Mutating a nanobody against a lactococcin 972 family bacteriocin

The starting design is a 125-residue nanobody (VHH) that sits against the strands and adjoining loops of its target, a lactococcin 972 family bacteriocin from Streptomyces. All structures and binding effects described here come from computation, and none has been measured.

Target sequence: MKRTAALVTATAVLTLGTGLTTPAFASTAAITTVRYGSTEAQLDNNPGNGAASWIWVWNPVKPAAVDYEDYNGNVHRLYVDAGHAATTQPPVDIWRIRACQYETNGIGYYFCGNWS

Starting nanobody: QVQLVESGGGLVQAGGSLRLACIASGRTFSNYNMAWFRQAPGKEREFVAAILWIEGTAYYGESVKGRFTISRDNAKNTVYLQMNRLKPEDTAVYFCAAQRRSDRYTIGEDDMDFWGQGTQVTVSS

Computed backbone of the complex, before any changes:
Amino acid sequence: MKRTAALVTATAVLTLGTGLTTPAFASTAAITTVRYGSTEAQLDNNPGNGAASWIWVWNPVKPAAVDYEDYNGNVHRLYVDAGHAATTQPPVDIWRIRACQYETNGIGYYFCGNWS
Amino acid sequence: QVQLVESGGGLVQAGGSLRLACIASGRTFSNYNMAWFRQAPGKEREFVAAILWIEGTAYYGESVKGRFTISRDNAKNTVYLQMNRLKPEDTAVYFCAAQRRSDRYTIGEDDMDFWGQGTQVTVSS
């Protein structure tokens, strides 16, 4: 599955005048990509165009998940089967994600990388 | 008060071996998932190995698989990490961590309930 990227690049902030900071070039939000094991996940927390944020997760060989945290501290999870991708548009803003991989021996645990 | 105390760290030449121990006190940890994490200077803390309470199943990070072995002795309330064929890249502070059995079914740095203070492992080239 291919996501259409509205790529927005962060730029330098130019400080103007006393006590004011005005960016000369608007910061552009980058898509956050995280990986753990064979899992890849992305967050497009899209503050500049009015569209909802969206979350994407994929793993070619194992069941996987992406954890995503809102600004109230609630952690959510989107699951995906091996060989598939999944996506969701959370109804709240998301500030960090982490990639997780299912490590099965029938016990049901996911192992996760660090938040990013 | 619950404590996890690591020991067995030190200086070792590349290719050598060390055995770390994590002794738990203040409560019995037989029904806890136990894990080792490590943090190299300037890097994020990363998963090394875990041993789950159910069936005693062990899991390893890719960089240590085949070289490190985690085990536990519930009678001594102790978890061990046998580290063989050590590389300079294994140099880090090693932390023991414990997670109460839970319905979250997740192992990660942010999912551990208790942490040790860490023990330094230095592998010289």
């Amino acid at each position: 599955m291919k996501r259409t990227a509205a790529l927005v690049t962060a730029t330098a902030v130019l400080t103007l005048g006393t006590g004011l900071t005005t960016p000369a070039f608007a910061s552009t939000a980058a898509i956050t990509t995280v990986r753990y094991g064979s899992t890849e996940a992305q967050l497009d927390n899209n503050p500049g165009n009015g569209a909802a944020s969206w979350i994407w997760v994929w793993n070619p060989v194992k069941p996987a998940a992406v954890d995503y945290e809102d600004y109230n501290g609630n952690v959510h999870r989107l699951y995906v089967d091996a060989g598939h991708a999944a996506t969701t548009q959370p109804p709240v803003d998301i500030w960090r994600i982490r990639a997780c991989q299912y490590e099965t021996n029938g016990i049901g645990y996911y192992f996760c990388g660090n938040w990013s | 008060q619950v404590q996890l105390v690591e020991s067995g760290g030190g200086l070792v030449q590349a290719g050598g071996s060390l055995r770390l121990a994590c002794i738990a006190s203040g409560r019995t940890f037989s029904n806890y998932n136990m894990a080792w994490f490590r943090q190299a200077p300037g890097k994020e803390r990363e998963f090394v190995a875990a041993i789950l309470w159910i069936e005693g199943t062990a899991y390893y990070g890719e960089s240590v698989k085949g070289r490190f072995t985690i085990s536990r002795d519930n009678a001594k309330n102790t978890v061990y990490l046998q580290m063989n064929r050590l590389k300079p890249e294994d140099t880090a502070v090693y932390f023991c961590a414990a997670q109460r059995r839970s319905d979250r079914y997740t192992i990660g740095e942010d999912d551990m309930d208790f942490w040790g203070q860490g023990t330094q492992v230095t592998v010289s080239s």

Numbering runs sequentially along each chain, without an antibody scheme. In the nanobody's third binding loop, CDR3, Y105 and I107 form backbone-to-backbone hydrogen bonds with a target strand and pack against its aromatic side chains. Nearby, binder T106 hydrogen-bonds to target R77, while binder D110 and D111 form salt bridges with target R96 and R98, respectively. CDR1 and CDR2 gather around target I107, Y109 and F111. The framework joins in too, with F47 against target F111 and both E44 and R45 hydrogen-bonded to target N114.

Each trial mutates the incumbent, the best design so far.

1. The mutation N33->W in CDR1 is predicted to bind far worse than the starting design, which stays the incumbent. The asparagine both hydrogen-bonds to target Y109 and rests against it. The variant cannot be placed reliably, but a bulky indole plausibly fails to fit where a small amide makes a directed bond.

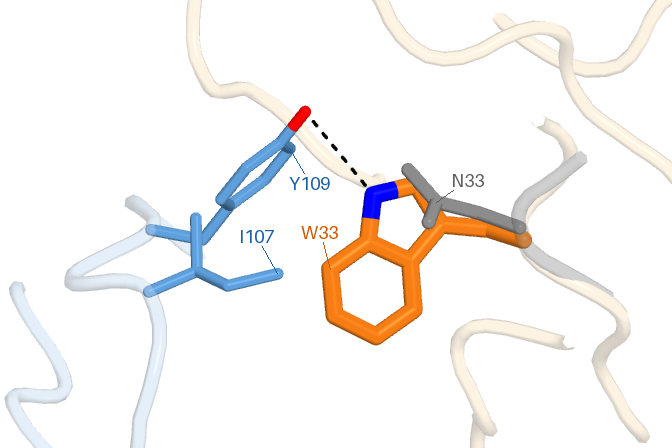
Binder N33->W beside target I107 and Y109, with the old side chain gray, the new one orange and target residues blue. Only one of the repeated predictions is pictured each time, with dashes for its possible hydrogen bonds; the text follows the consensus of the predictions, so the two can differ.

2. In CDR3, Y105->V is predicted to be strongly deleterious. The tyrosine lies against target Y109 and pairs its backbone with target Y110, whereas valine yields no trustworthy model of the complex. A short, branched side chain may lack the reach to preserve that packing.

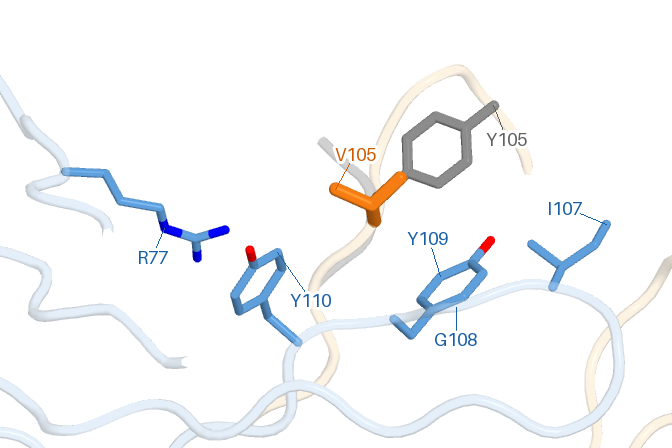
Binder Y105->V with target R77, I107, G108, Y109 and Y110.

3. At the same position, Y105->R is predicted to bind better and becomes the incumbent. Arginine keeps the packing against target Y109 and the backbone bond to target Y110, although binder I54 loses contact with target I107. A long, flexible cation can lie favorably along an aromatic ring, but the contacts alone do not explain the gain.

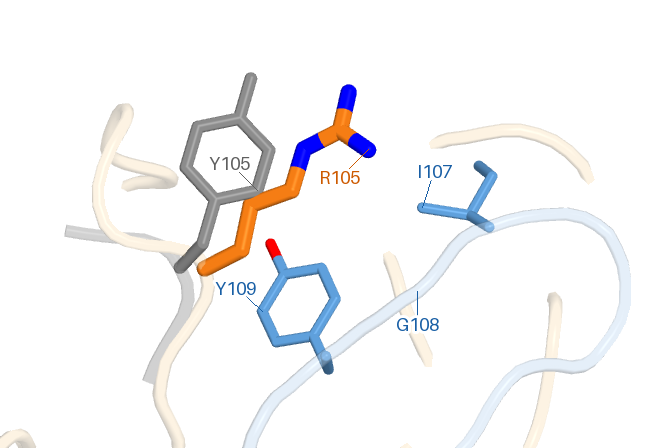
Binder Y105->R near target I107, G108 and Y109.

4. The CDR3 mutation G108->D is far inferior to the new incumbent by the score. Glycine only grazes target R98 and C112, and the aspartate variant has no dependable placement. Although a carboxylate near an arginine looks attractive, there may be no room here for a side chain.

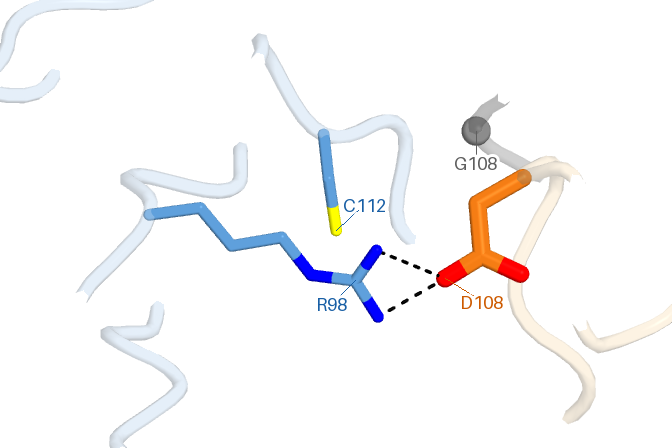
Binder G108->D with target R98 and C112.

5. Also in CDR3, T106->R is predicted to destabilize the complex greatly. Threonine hydrogen-bonds to target R77, while the arginine's contacts cannot be assigned with confidence. Losing the hydroxyl and adding bulk probably both hurt, and repulsion between the two arginines may add to the cost.

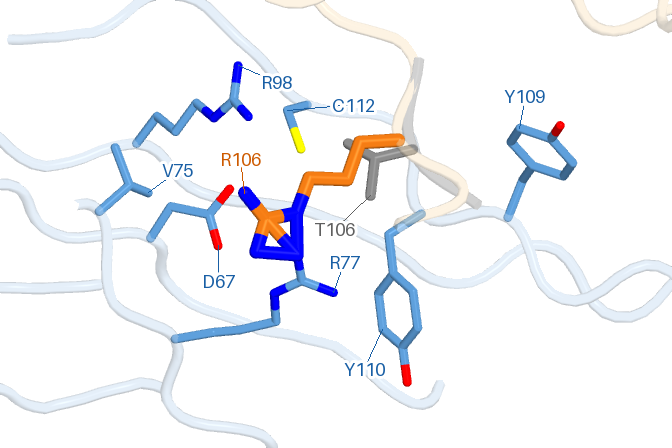
Binder T106->R among target D67, V75, R77, R98, Y109, Y110 and C112.

6. With T106->I, the nanobody is predicted to bind much worse. Isoleucine packs against target R77 but cannot replace the hydrogen bond. Binder R105 gains contact with target I107, and binder R104 is no longer close to the like charge of target R77, yet these changes do not compensate. This suggests that the hydroxyl matters.

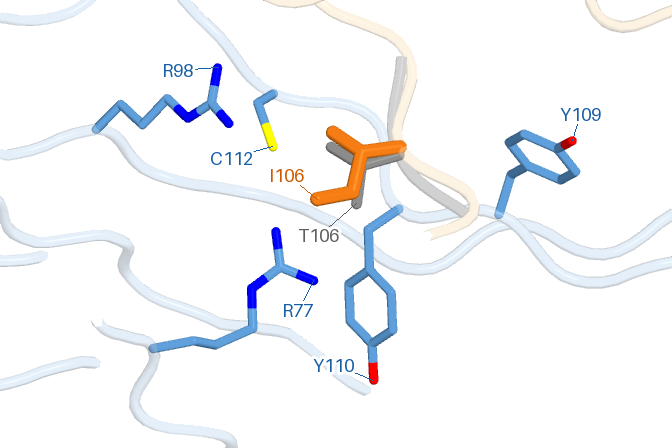
Binder T106->I with target R77, R98, Y109, Y110 and C112.

7. In CDR2, L52->Y is predicted to be highly deleterious. Leucine touches target I107 and Y109, whereas tyrosine touches target Y109 and F111. The backbone of target I107 also loses its hydrogen bond with binder Y59 and gains one with binder R105. The larger ring seems to push this patch into a less favorable arrangement.

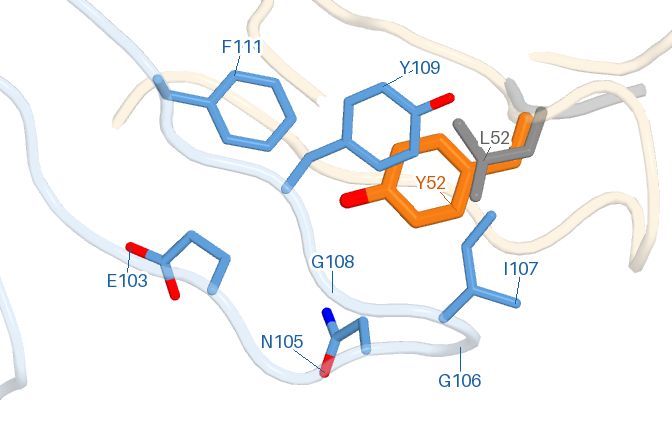
Binder L52->Y near target E103, N105, I107, Y109 and F111.

8. Back in CDR3, G108->Y is predicted to destabilize the complex severely. Glycine's faint contact with target R98 and C112 gives way to an uncertain binding geometry. Since an uncharged ring fares badly just as aspartate does, charge alone is unlikely to be the problem.

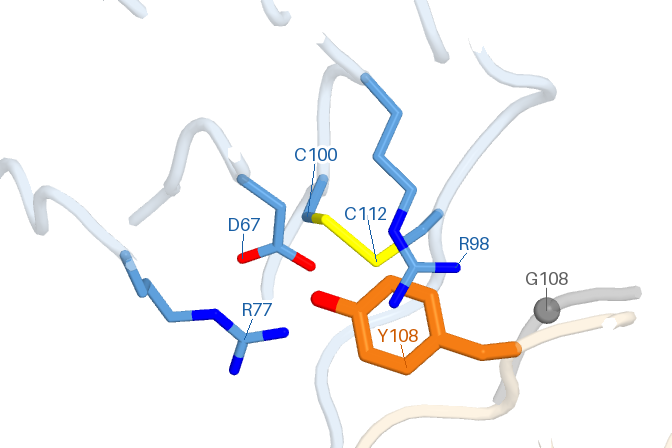
Binder G108->Y, laid onto the earlier design's pose, with target D67, R77, R98, C100 and C112.

9. The binder mutation I107->W, in CDR3, is far inferior by the score. Isoleucine packs against target Y109 and F111 while its backbone bonds to target Y110 and C112. No reliable complex emerges with tryptophan, whose different shape may disturb both the packing and the strand pairing.

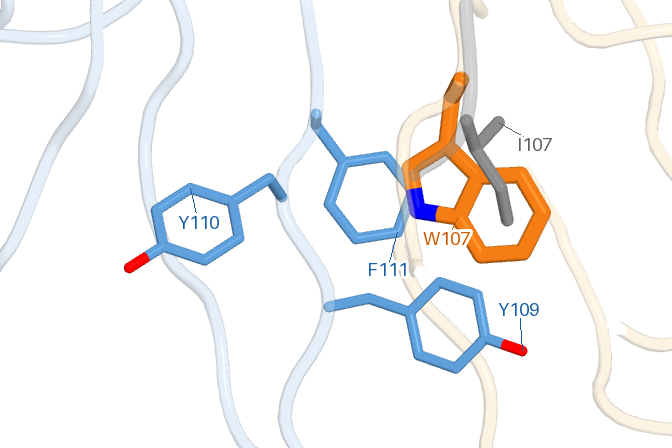
Binder I107->W, overlaid on the earlier design's pose, with target Y109, Y110 and F111.

10. In CDR2, T57->G is predicted to be about neutral and is not carried forward. Threonine rests against target N105, which glycine hardly reaches, and binder L52 loses its packing with target I107. Both contacts appear dispensable.

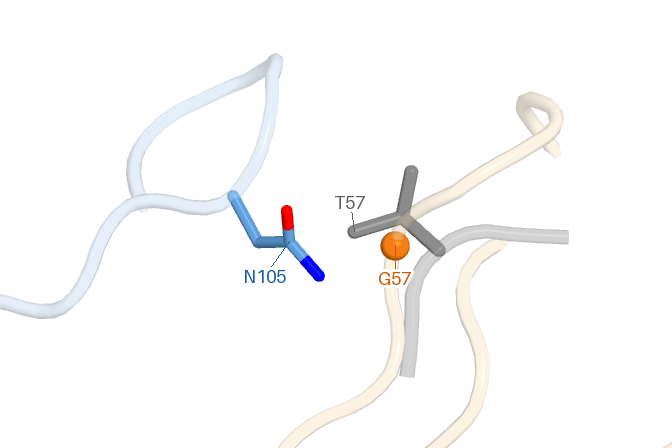
Binder T57->G beside target N105.

11. The nanobody carrying I107->L is predicted to bind far worse. Its position on the target is too uncertain to tell whether the packing with target Y109 and F111 or the backbone bonds survive. Leucine matches isoleucine in size but branches farther from the backbone, so exact shape, and perhaps isoleucine's preference for strands, seems to count.

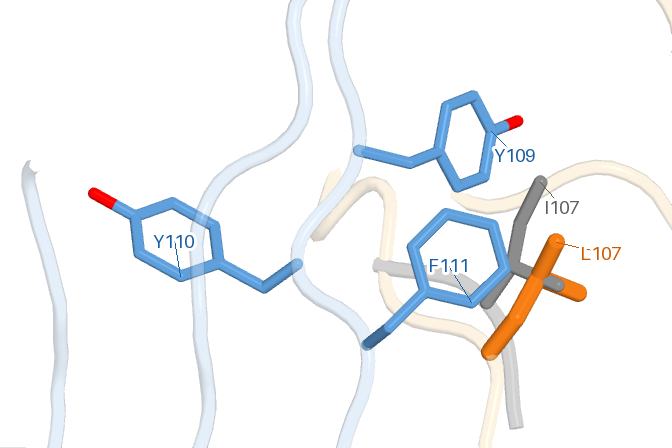
Binder I107->L with target Y109, Y110 and F111.

12. The CDR2 mutation Y59->I is predicted to be strongly deleterious. Tyrosine spans target E103, T104, N105 and F111 and hydrogen-bonds to the backbone of target I107. Isoleucine retains only target E103 and F111. Elsewhere, binder A50 gains contact with target F111, binder L52 parts from target I107, and binder R104 no longer neighbors target R77. The loss of the broad ring and its hydrogen bond is the likeliest cause.

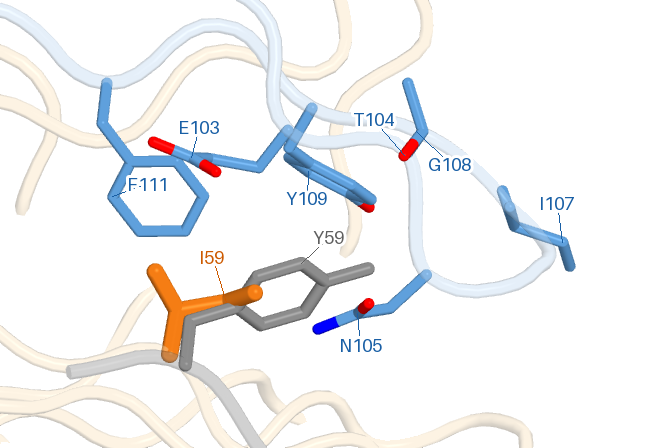
Binder Y59->I among target E103, T104, N105, I107, G108, Y109 and F111.

13. By the score, binder G108->N is much inferior to the incumbent. Glycine just brushes target R98 and C112, and the asparagine variant cannot be positioned with confidence. Acidic, aromatic and neutral polar replacements all fare badly, suggesting a tight space or a backbone conformation that only glycine adopts easily.

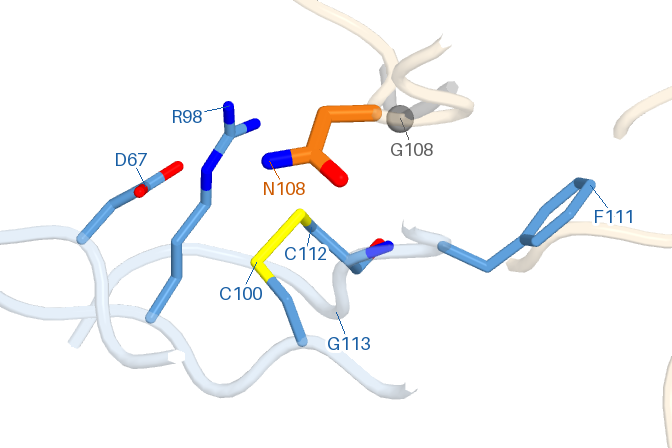
Binder G108->N, superimposed on the earlier design's pose, with target D67, R98, C100, F111, C112 and G113.

14. In CDR3, R105->W is predicted to destabilize the complex greatly. Tryptophan keeps the packing with target Y109 and the backbone bond to target Y110, and adds contact with target I107. These contacts do not account for the drop, a reminder that touching more of the target need not improve a design.

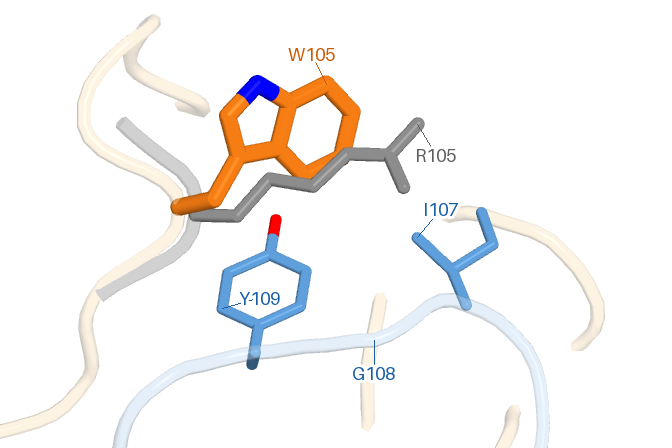
Binder R105->W near target I107, G108 and Y109.

15. The mutation T106->Y is predicted to bind far worse. Threonine's hydrogen bond to target R77 has no dependable counterpart, because the variant's placement is unresolved. Tyrosine also carries a hydroxyl, but probably holds it too far from the backbone to serve.

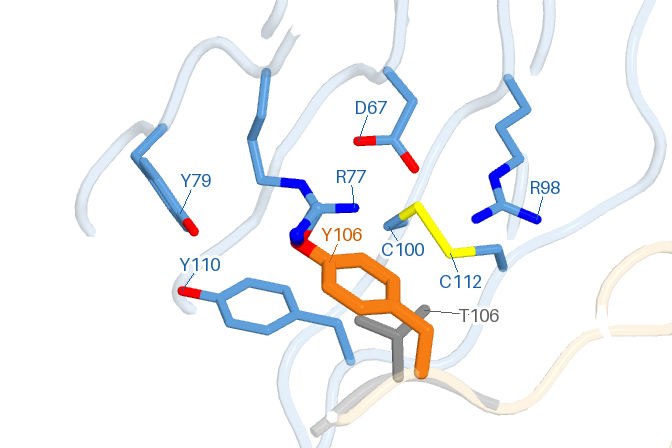
Binder T106->Y with target D67, R77, Y79, R98, C100, Y110 and C112.

16. At that same site, T106->M is predicted to be severely deleterious. Methionine is flexible but has no hydroxyl to offer target R77, and it gives no convincing bound arrangement. Together with arginine, isoleucine and tyrosine, it points to a need for a small hydrogen-bonding side chain.

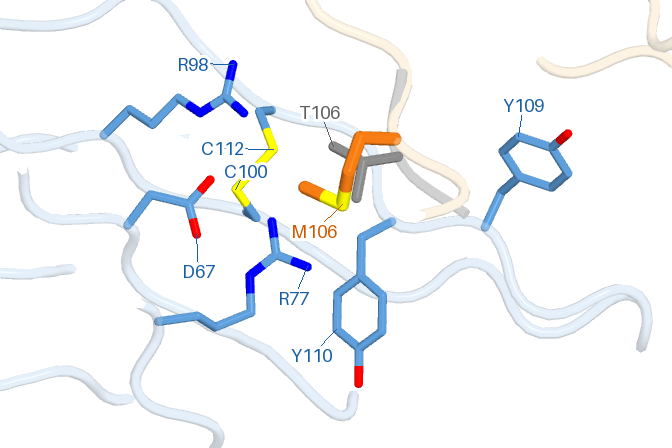
Binder T106->M with target D67, R77, R98, C100, Y109, Y110 and C112.

17. In CDR2, L52->P is roughly level by the score, so the incumbent stays. Proline keeps contact with target Y109 but gives up target I107, which binder R105 now touches. Binder N33 also loses its hydrogen bond to target Y109. Position 52 seems to accept a compact residue more readily than a large ring, and the N33 bond looks inessential.

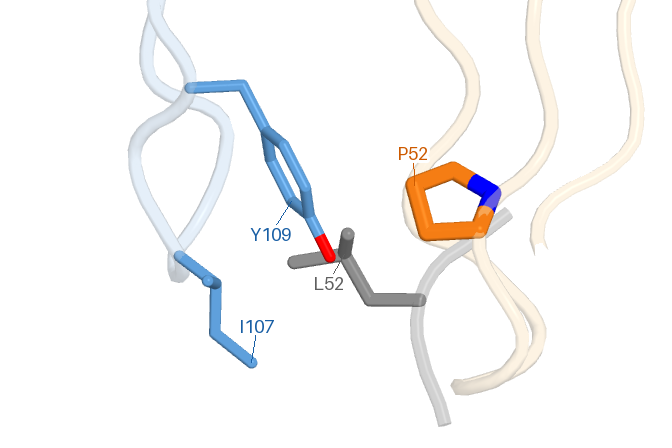
Binder L52->P beside target I107 and Y109.

18. The CDR3 mutation E109->P is predicted to stabilize the complex and is carried forward. Glutamate scarcely meets target N114, whereas proline packs against target G113. The gain comes even though binder D110 loses its salt bridge with target R96. Proline may help through its new contact or by holding the loop near its bound shape.

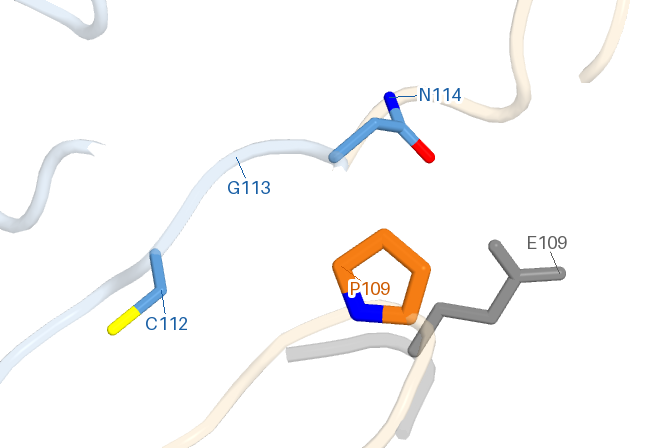
Binder E109->P with target C112, G113 and N114.

The best design overall combines Y105->R and E109->P. It is predicted to bind far better than the starting nanobody, and its interface is modelled with confidence.

Final sequence: QVQLVESGGGLVQAGGSLRLACIASGRTFSNYNMAWFRQAPGKEREFVAAILWIEGTAYYGESVKGRFTISRDNAKNTVYLQMNRLKPEDTAVYFCAAQRRSDRRTIGPDDMDFWGQGTQVTVSS

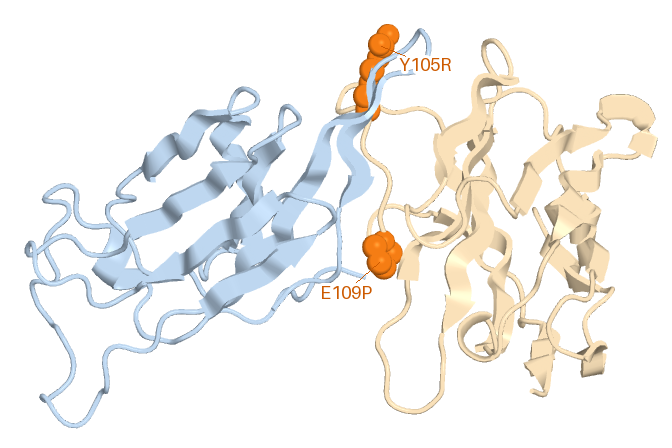
The whole final complex, with the target pale blue, the binder pale orange and the side chains from Y105->R and E109->P as orange spheres.

For this target, the predictions favor a CDR3 that pairs its backbone with target Y110 and C112 and fits closely around that strand. On the binder, they prefer arginine at 105 against target Y109, a small hydroxyl-bearing threonine at 106 for target R77, and isoleucine at 107 against target Y109 and F111. Glycine is favored at binder position 108, followed by proline at 109 against target G113. In CDR2, they favor a broad, hydrogen-bonding tyrosine at 59 and a modest nonpolar residue at 52, while position 57 can lose its side chain. The framework contacts and the salt bridge from binder D111 to target R98 persist, but no trial tests them.

The predictions disfavor large rings at binder positions 33 and 52, isoleucine at 59, valine or tryptophan at 105, larger residues at 106, leucine or tryptophan at 107, and every side chain tried at 108.